# Fitting a minibinder to a JAB domain-containing protein

This site on a JAB domain-containing protein from Flavobacteriales mixes nonpolar helical surface with charged side chains and polar loops. An 80-residue minibinder must cover the greasy parts without stranding polar groups away from water or a partner.

Target sequence: METTINEIQVSYTSKFLSKDPISTSTEAFRYAIKIWNMDTIDLFEEFKVLYLNKNNMVIGYYALGKGGIDFCSVDVRLLLSVALTTNSTGFIIVHNHPSGKLMPSEADKKITKQIQDCCKIMNLGLLDHLIISSSGYFSFMDECMM

Starting binder: SNDPNLSPEEQKKLEKMLVEMMDTLMIRLKRIVAIKGYSKEEGKKFKKERMKNLKKVLNASKGEFKKRVQEVIKYLKSIQ

The two are predicted to dock like this:
Amino acid sequence: METTINEIQVSYTSKFLSKDPISTSTEAFRYAIKIWNMDTIDLFEEFKVLYLNKNNMVIGYYALGKGGIDFCSVDVRLLLSVALTTNSTGFIIVHNHPSGKLMPSEADKKITKQIQDCCKIMNLGLLDHLIISSSGYFSFMDECMM
Amino acid sequence: SNDPNLSPEEQKKLEKMLVEMMDTLMIRLKRIVAIKGYSKEEGKKFKKERMKNLKKVLNASKGEFKKRVQEVIKYLKSIQ
């Protein structure tokens, strides 16, 4: 039996996704771009999670959803259980808008609130929610929406 | 575990989500333990950090969620 089946789903690499802590939304955006397929960022929605350790270093990511994503179908229990089975203390959630619009929808706001409520109880940190496009990003934290 | 800004129905939905999350967590933990992928030292560190976090969660939990937190803590204590 292999632990690697579960670690493959997290897309974790032991080498690292980051050697420096994330301390700004700009830094978070740079790591998000590294894990996004820029050839398709304008074509369909994806939802991905950057997992961080207690020193705010990115230790891995997980691709949670792809294509016509309904945020009501985002599996929050899986997102959180991955955090709790890795050495994570917090995470950043990221999704793209193919249209290029860098404003959260009502569904985006609802899922952010839901995850935030769970994190309060589980003593995990939802550090930010980024909406990205080929032209830039929106940060819930920077815009005081979380 | 009670957020005064949540309606009783919202609190019920949140608890259900957390119970299901803890069940998923238990399955994942059992799979990790069944596989000899971690060094002895890494396994001890992981267990210690998870125990520390879950004990804080337990102190603020109630109902079915509390039972699930207790089950995970008991499981972590039982493994080497």

All structures and binding effects here are computed, not measured, and may be mistaken. Each design modifies the reference, the best binder so far, and substitutions always refer to the binder.

## Design 1

Leu18Ile, Ile32His, Phe46Asn and Asn53Arg come together. Leu18 contacts target Cys118, Ile121 and Met122, Ile32 and Phe46 cover target Thr85, and Asn53 hydrogen-bonds to the target's Met122 backbone.

The set is predicted to destabilize the complex severely. No reliable binding geometry emerges, so contacts cannot identify the cause.

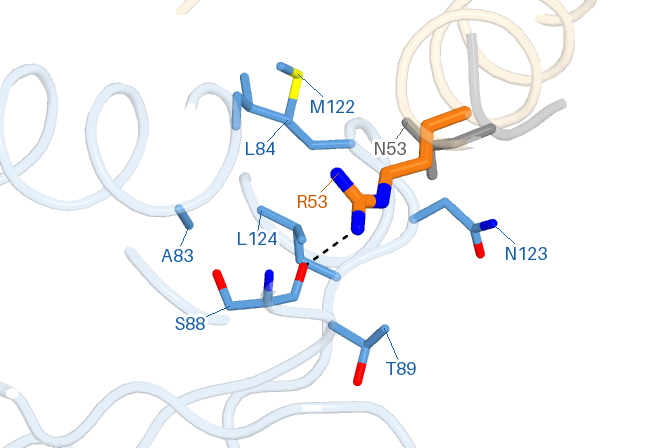
Asn53Arg near target Met122 and Asn123, with the old side chain gray, the new one orange and target residues blue. Throughout, dashed lines are the polar contacts of just the one model drawn; the text goes by what most predictions agree on, which may be fewer bonds.

## Design 2

This design combines Asp3Glu, Leu18Gly, Met21His and Phe65Tyr. Asp3 lies near the like-charged target Asp117, while the other three surround target Met122.

It is a far poorer predicted binder, with no dependable placement. Glycine removes a nonpolar side chain and favors helix fraying, while histidine adds polarity, so both plausibly disrupt this greasy cluster.

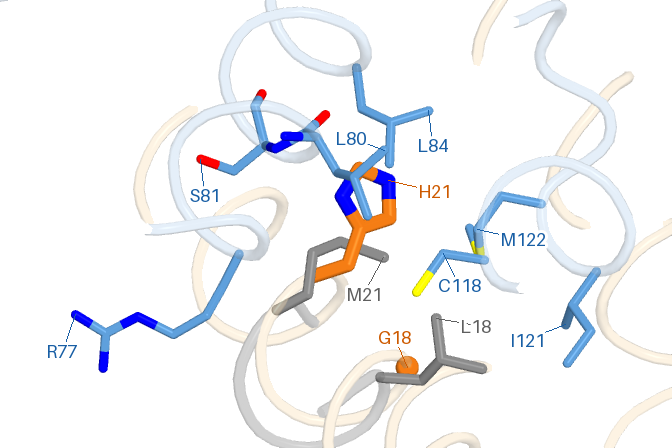
Met21His and Leu18Gly, overlaid on the reference pose, near target Leu80, Cys118 and Met122.

## Design 3

Met21Tyr, Leu25Ile and Ile35Met alter the first helix. Met21 reaches target Arg77, Leu80, Leu84 and Met122, Leu25 meets target Leu84, and Ile35 has no lasting partner.

Predicted binding falls sharply, and the binder's position becomes uncertain. A rigid tyrosine ring may not fit where flexible methionine does.

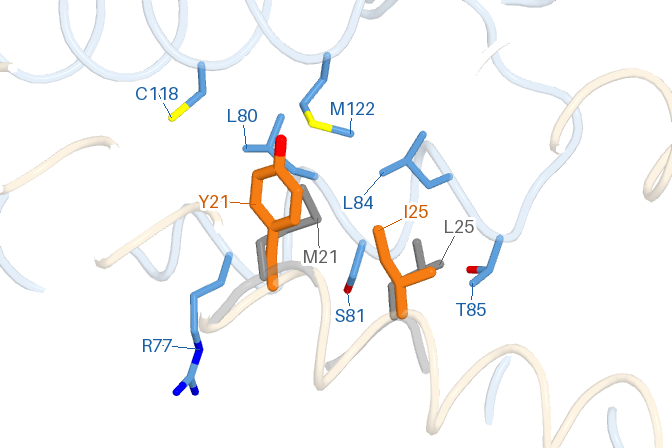
Met21Tyr and Leu25Ile, overlaid on the reference pose, near target Leu80, Ser81 and Leu84.

## Design 4

Arg28Leu replaces a first-helix residue lying against target Ser81 and Val82, and Gly63Asp changes a loop residue without steady target contact.

The pair is predicted to destabilize the complex greatly, leaving no convincing arrangement. Losing either arginine's reach or glycine's backbone freedom could be responsible.

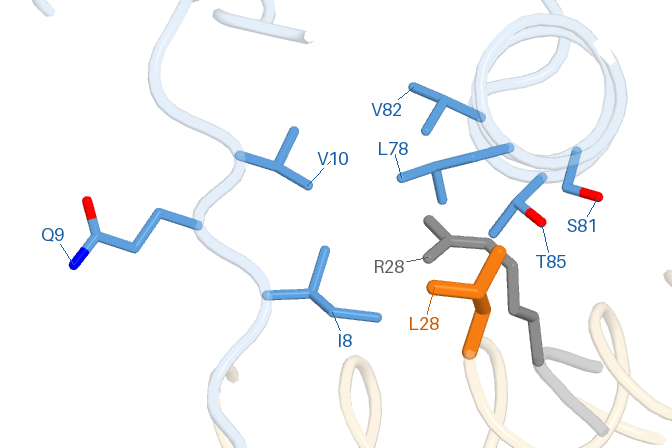
Arg28Leu near target Ser81, Val82 and Thr85.

## Design 5

Thr24Ile changes a first-helix neighbor of target Ser81, and Tyr38Phe changes a loop residue that grazes target Thr85.

The result is a better predicted binder, and both substitutions enter the reference. Ile24 touches target Arg77 as well as Ser81, while Phe38 has no steady partner. Isoleucine probably helps by covering the nonpolar stem of that arginine, although hydrogen bonds from binder Arg50 and Asn53 also change.

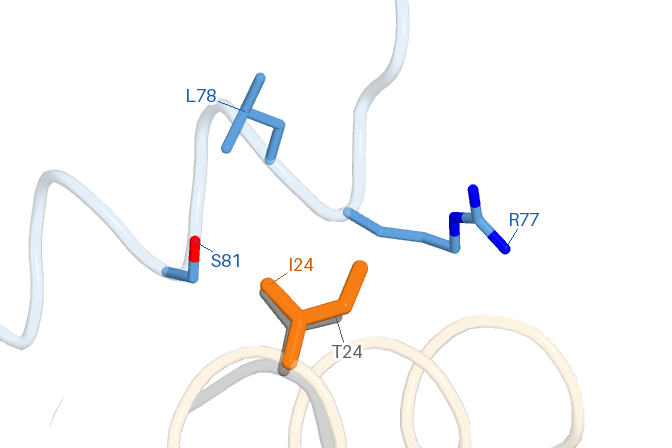
Thr24Ile beside target Arg77, Leu78 and Ser81.

## Design 6

The substitutions are Leu14Phe, Leu25Asp, Ile32Val and Phe65Tyr. Leu14 contacts target Asp117, Cys118 and Ile121, and the others touch target Leu84, Thr85 and Met122, respectively.

Modelled binding is much poorer, with no trustworthy orientation. Asp25 is a natural suspect, because burying a carboxylate against leucine strips away its water without offering a polar partner.

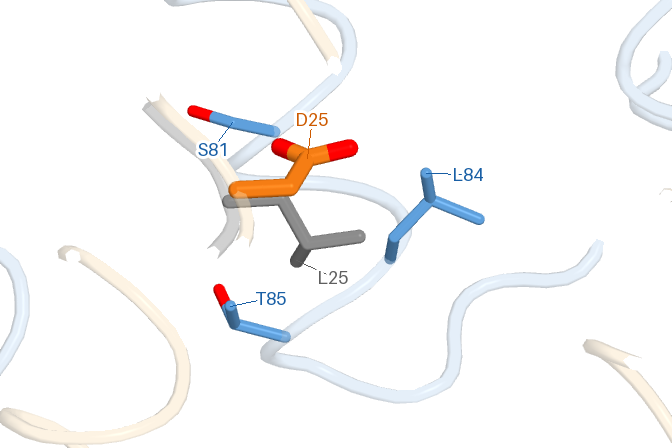
Leu25Asp, overlaid on the reference pose, near target Ser81, Leu84 and Thr85.

## Design 7

Met17Leu, Met21Leu, Leu29Met and Phe65Trp exchange hydrophobic residues. Met17 contacts target Val76, Arg77, Gln114 and Cys118, Leu29 covers target Thr85, and Met21 and Phe65 share target Met122.

Predicted stability is essentially unchanged, so the reference stays. Leu17 and Leu21 retain the methionines' partners, Met29 only brushes target Thr85, and Trp65 touches target Ile121 but loses Met122. Positions 17 and 21 apparently accept another aliphatic side chain of similar size.

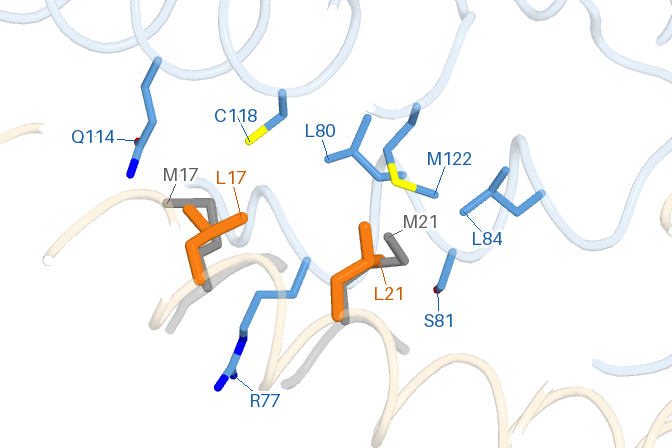
Met21Leu and Met17Leu near target Arg77, Leu80 and Cys118.

## Design 8

Pro4Leu and Glu15Tyr change residues without steady target contacts. Asn53Gln lengthens a second-helix side chain that hydrogen-bonds to target Asn123 and the Met122 backbone.

Together they are predicted to stabilize the complex, and all are carried forward. Leu4 rests on target Asp117, Lys120 and Ile121 and makes a backbone hydrogen bond to target Lys113. Tyr15 also covers target Ile121, while Gln53 bonds to the target backbone at Met122 and Asn123. Wider nonpolar coverage and the longer amide may both contribute.

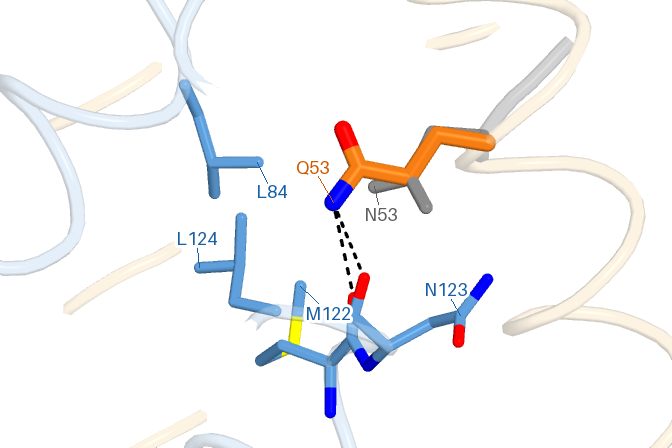
Asn53Gln beside target Met122, Asn123 and Leu124.

## Design 9

Glu42Tyr and Leu54Lys alter second-helix residues that only skim target Lys15 and Met122, respectively.

This is a much poorer predicted binder that finds no clear position. Such light contacts do not explain the loss, though lysine might disturb the binder's own packing.

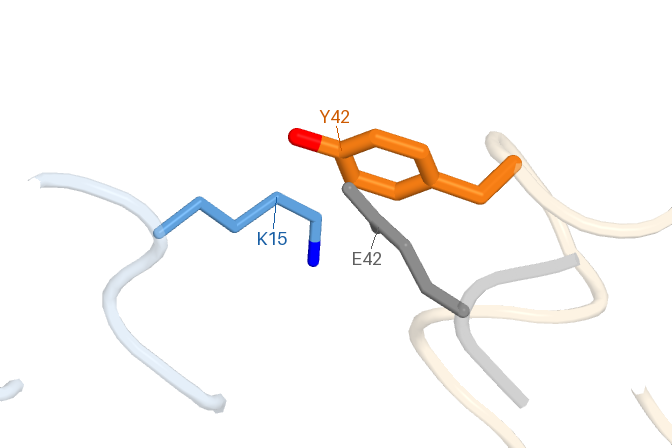
Glu42Tyr, overlaid on the reference pose, near target Lys15.

## Design 10

Leu14Phe and Ile32Val return, now with Arg50Phe. Leu14 sits against target Asp117, Cys118 and Ile121, and Ile32 against target Thr85. Arg50 hydrogen-bonds to the target backbone at Leu84, Thr86 and Ser88.

Strong destabilization is predicted. Phe14 keeps leucine's partners, but binder Tyr15, Met17 and Leu18 lose contacts, as does Val32. Phe50 still touches target Leu84 but cannot donate side-chain hydrogen bonds, which probably explains part of the loss.

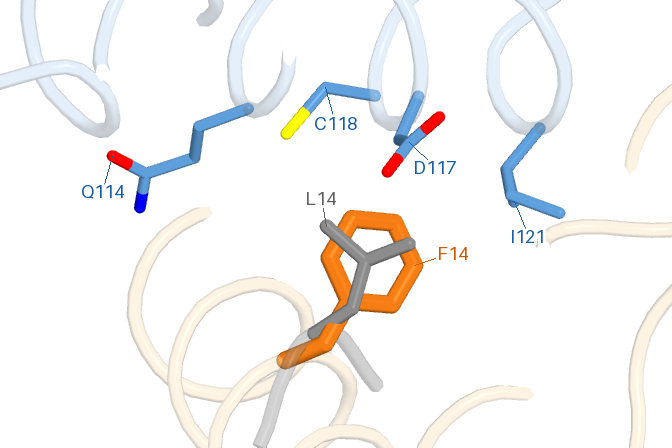
Leu14Phe against target Asp117, Cys118 and Ile121.

## Design 11

Leu14Met, Met21Leu and Leu29Pro run along the first helix, at residues whose target partners include Ile121, Leu80 and Thr85, respectively.

The complex is predicted to be far less stable, and its geometry is unresolved. Since Design 7 tolerates Met21Leu, suspicion falls more on proline, which interrupts helical hydrogen bonding.

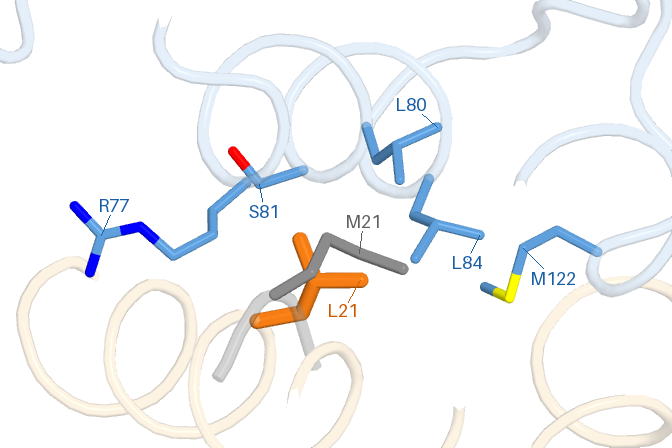
Met21Leu near target Leu80, Leu84 and Met122.

## Design 12

Leu18Ile moves a side-chain branch beside target Cys118, Ile121 and Met122. Glu20Leu replaces the salt-bridge partner of target Arg77.

A far poorer predicted binder results, without a credible docking arrangement. Leucine cannot pair with the positive charge, and isoleucine may fit badly, as Design 1 also hints.

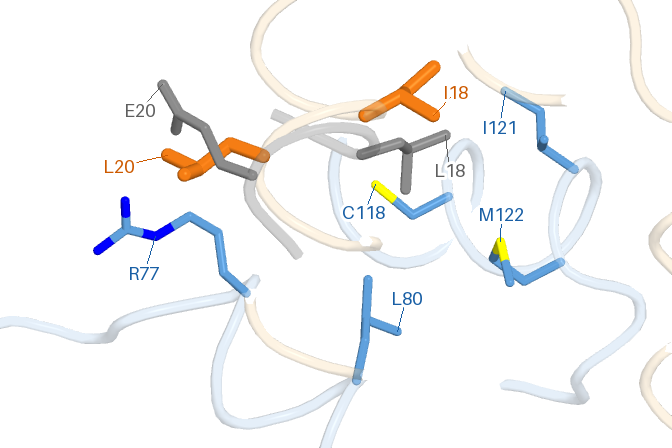
Leu18Ile and Glu20Leu, overlaid on the reference pose, near target Arg77, Cys118 and Met122.

## Design 13

Here Leu6Gln, Leu14Phe, Lys45Leu and Gln53Trp are combined. Leu6 and Lys45 touch the target only lightly, Leu14 adjoins target Ile121, and Gln53 bonds to the target backbone at Met122 and Asn123.

They are predicted to destabilize the complex markedly. Trp53 covers target Leu84 and Met122 but loses the bond to Asn123. Binder Tyr15 leaves target Ile121, as in Design 10, suggesting that Phe14 crowds its neighbors.

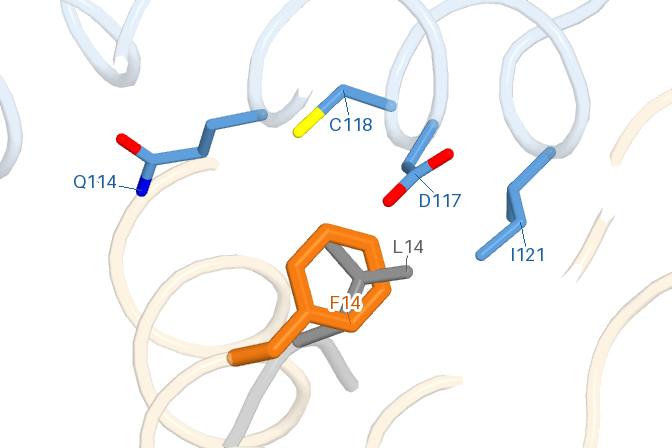
Leu14Phe near target Gln114, Asp117, Cys118 and Ile121.

## Design 14

This design carries Leu6Ile, Leu25Ala, Gly43Ser and Phe65Leu. Leu6 grazes target Lys113 and Asp117, Leu25 meets target Leu84, Gly43 has no steady partner, and Phe65 covers target Ile121 and Met122.

It is a better predicted binder and becomes the reference. Ala25 touches target Ser81 and Leu84, while binder Met22 gains target Leu84 and binder Ile24 gains target Leu78. Ile6 and Leu65 make only light contact, and Ser43 none that lasts. Smaller side chains may let the first helix settle closer, though no substitution is isolated.

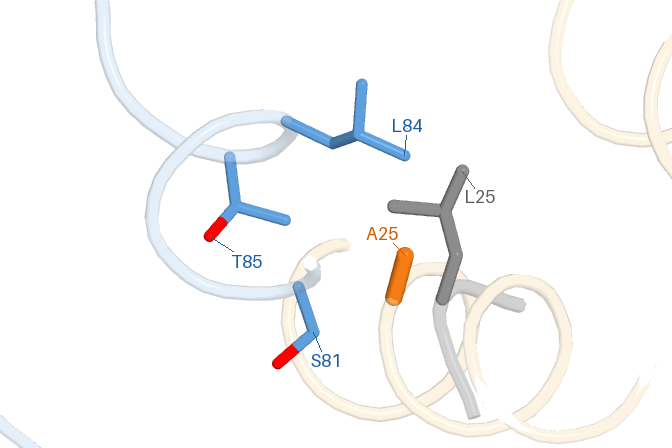
Leu25Ala beside target Ser81, Leu84 and Thr85.

## Design 15

Leu4His changes the loop residue covering target Asp117, Lys120 and Ile121, while Phe46Tyr, Glu49Pro and Lys56Ala alter the second helix. Phe46 spans target Leu84 to Thr86, Glu49 pairs with target Lys54, and Lys56 contacts target Asn123.

The combination is predicted to destabilize the complex. Tyr46 gains a hydrogen bond to the target's Leu84 backbone, but His4 and Pro49 disengage and Ala56 scarcely reaches the target. Those losses, perhaps with helix strain from proline, seem to outweigh the new bond.

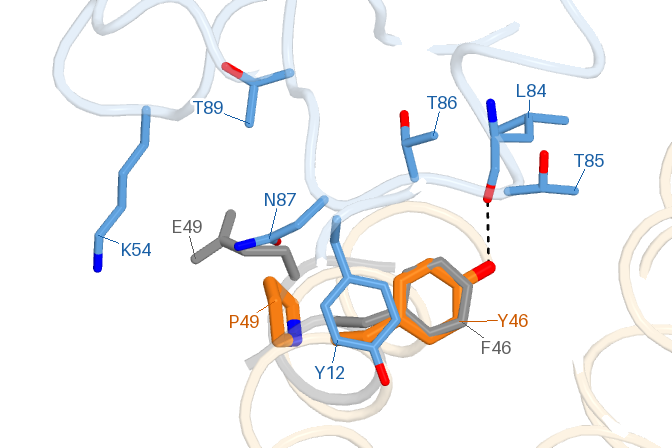
Phe46Tyr and Glu49Pro near target Lys54, Leu84 and Thr86.

## Design 16

Leu18Met changes the residue facing target Cys118, Ile121 and Met122, and Glu49Ile replaces the salt-bridge partner of target Lys54.

Predicted binding holds about level, and neither is kept. Met18 adds target Leu80 and Ile49 meets target Asn87, while binder Leu14 and Met17 lose contacts. Gains and losses may cancel, and the salt bridge appears dispensable here.

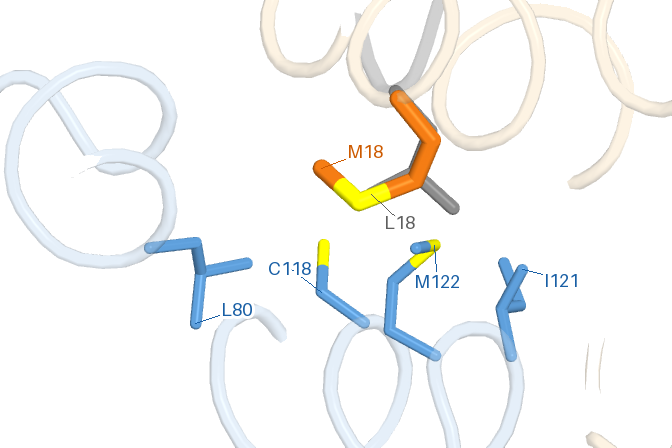
Leu18Met among target Leu80, Cys118, Ile121 and Met122.

## What this target wants

Design 14 is the best overall and a far better predicted binder than the start. It carries Pro4Leu, Leu6Ile, Glu15Tyr, Thr24Ile, Leu25Ala, Tyr38Phe, Gly43Ser, Asn53Gln and Phe65Leu.

Final binder: SNDLNISPEEQKKLYKMLVEMMDIAMIRLKRIVAIKGFSKEESKKFKKERMKQLKKVLNASKGELKKRVQEVIKYLKSIQ

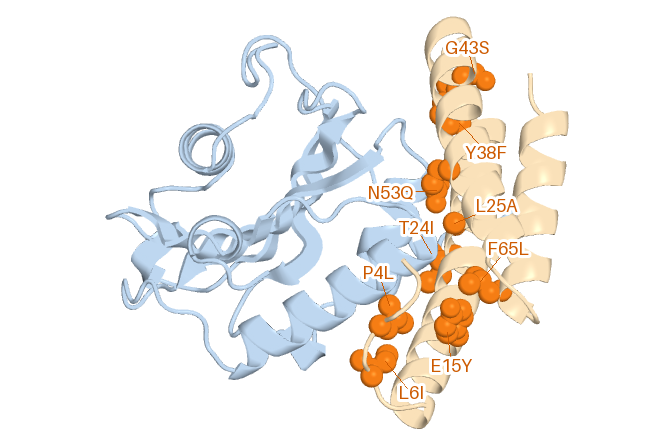
The final complex, with the target pale blue, the binder pale orange and side chains that differ from the start as orange spheres.

The predictions favor an aliphatic helix face, with binder Leu14, Met17, Leu18 and Met21 covering the patch around target Leu80, Cys118, Ile121 and Met122. Leucine appears acceptable at 17 and 21, and methionine at 18. Binder Leu4, Tyr15 and Ile24 extend that coverage, and a small residue suits position 25.

Around this core, they favor polar partners: binder Glu20 for target Arg77, binder Arg28 for target Thr85, and hydrogen-bond donors at binder positions 50 and 53 for the target's loop backbone.

Because substitutions come in groups, individual preferences remain inferences. The predictions generally disfavor aromatic rings at binder positions 14, 21 and 50, glycine or isoleucine at 18, charge at 25 or 54, and proline within the contacting helices.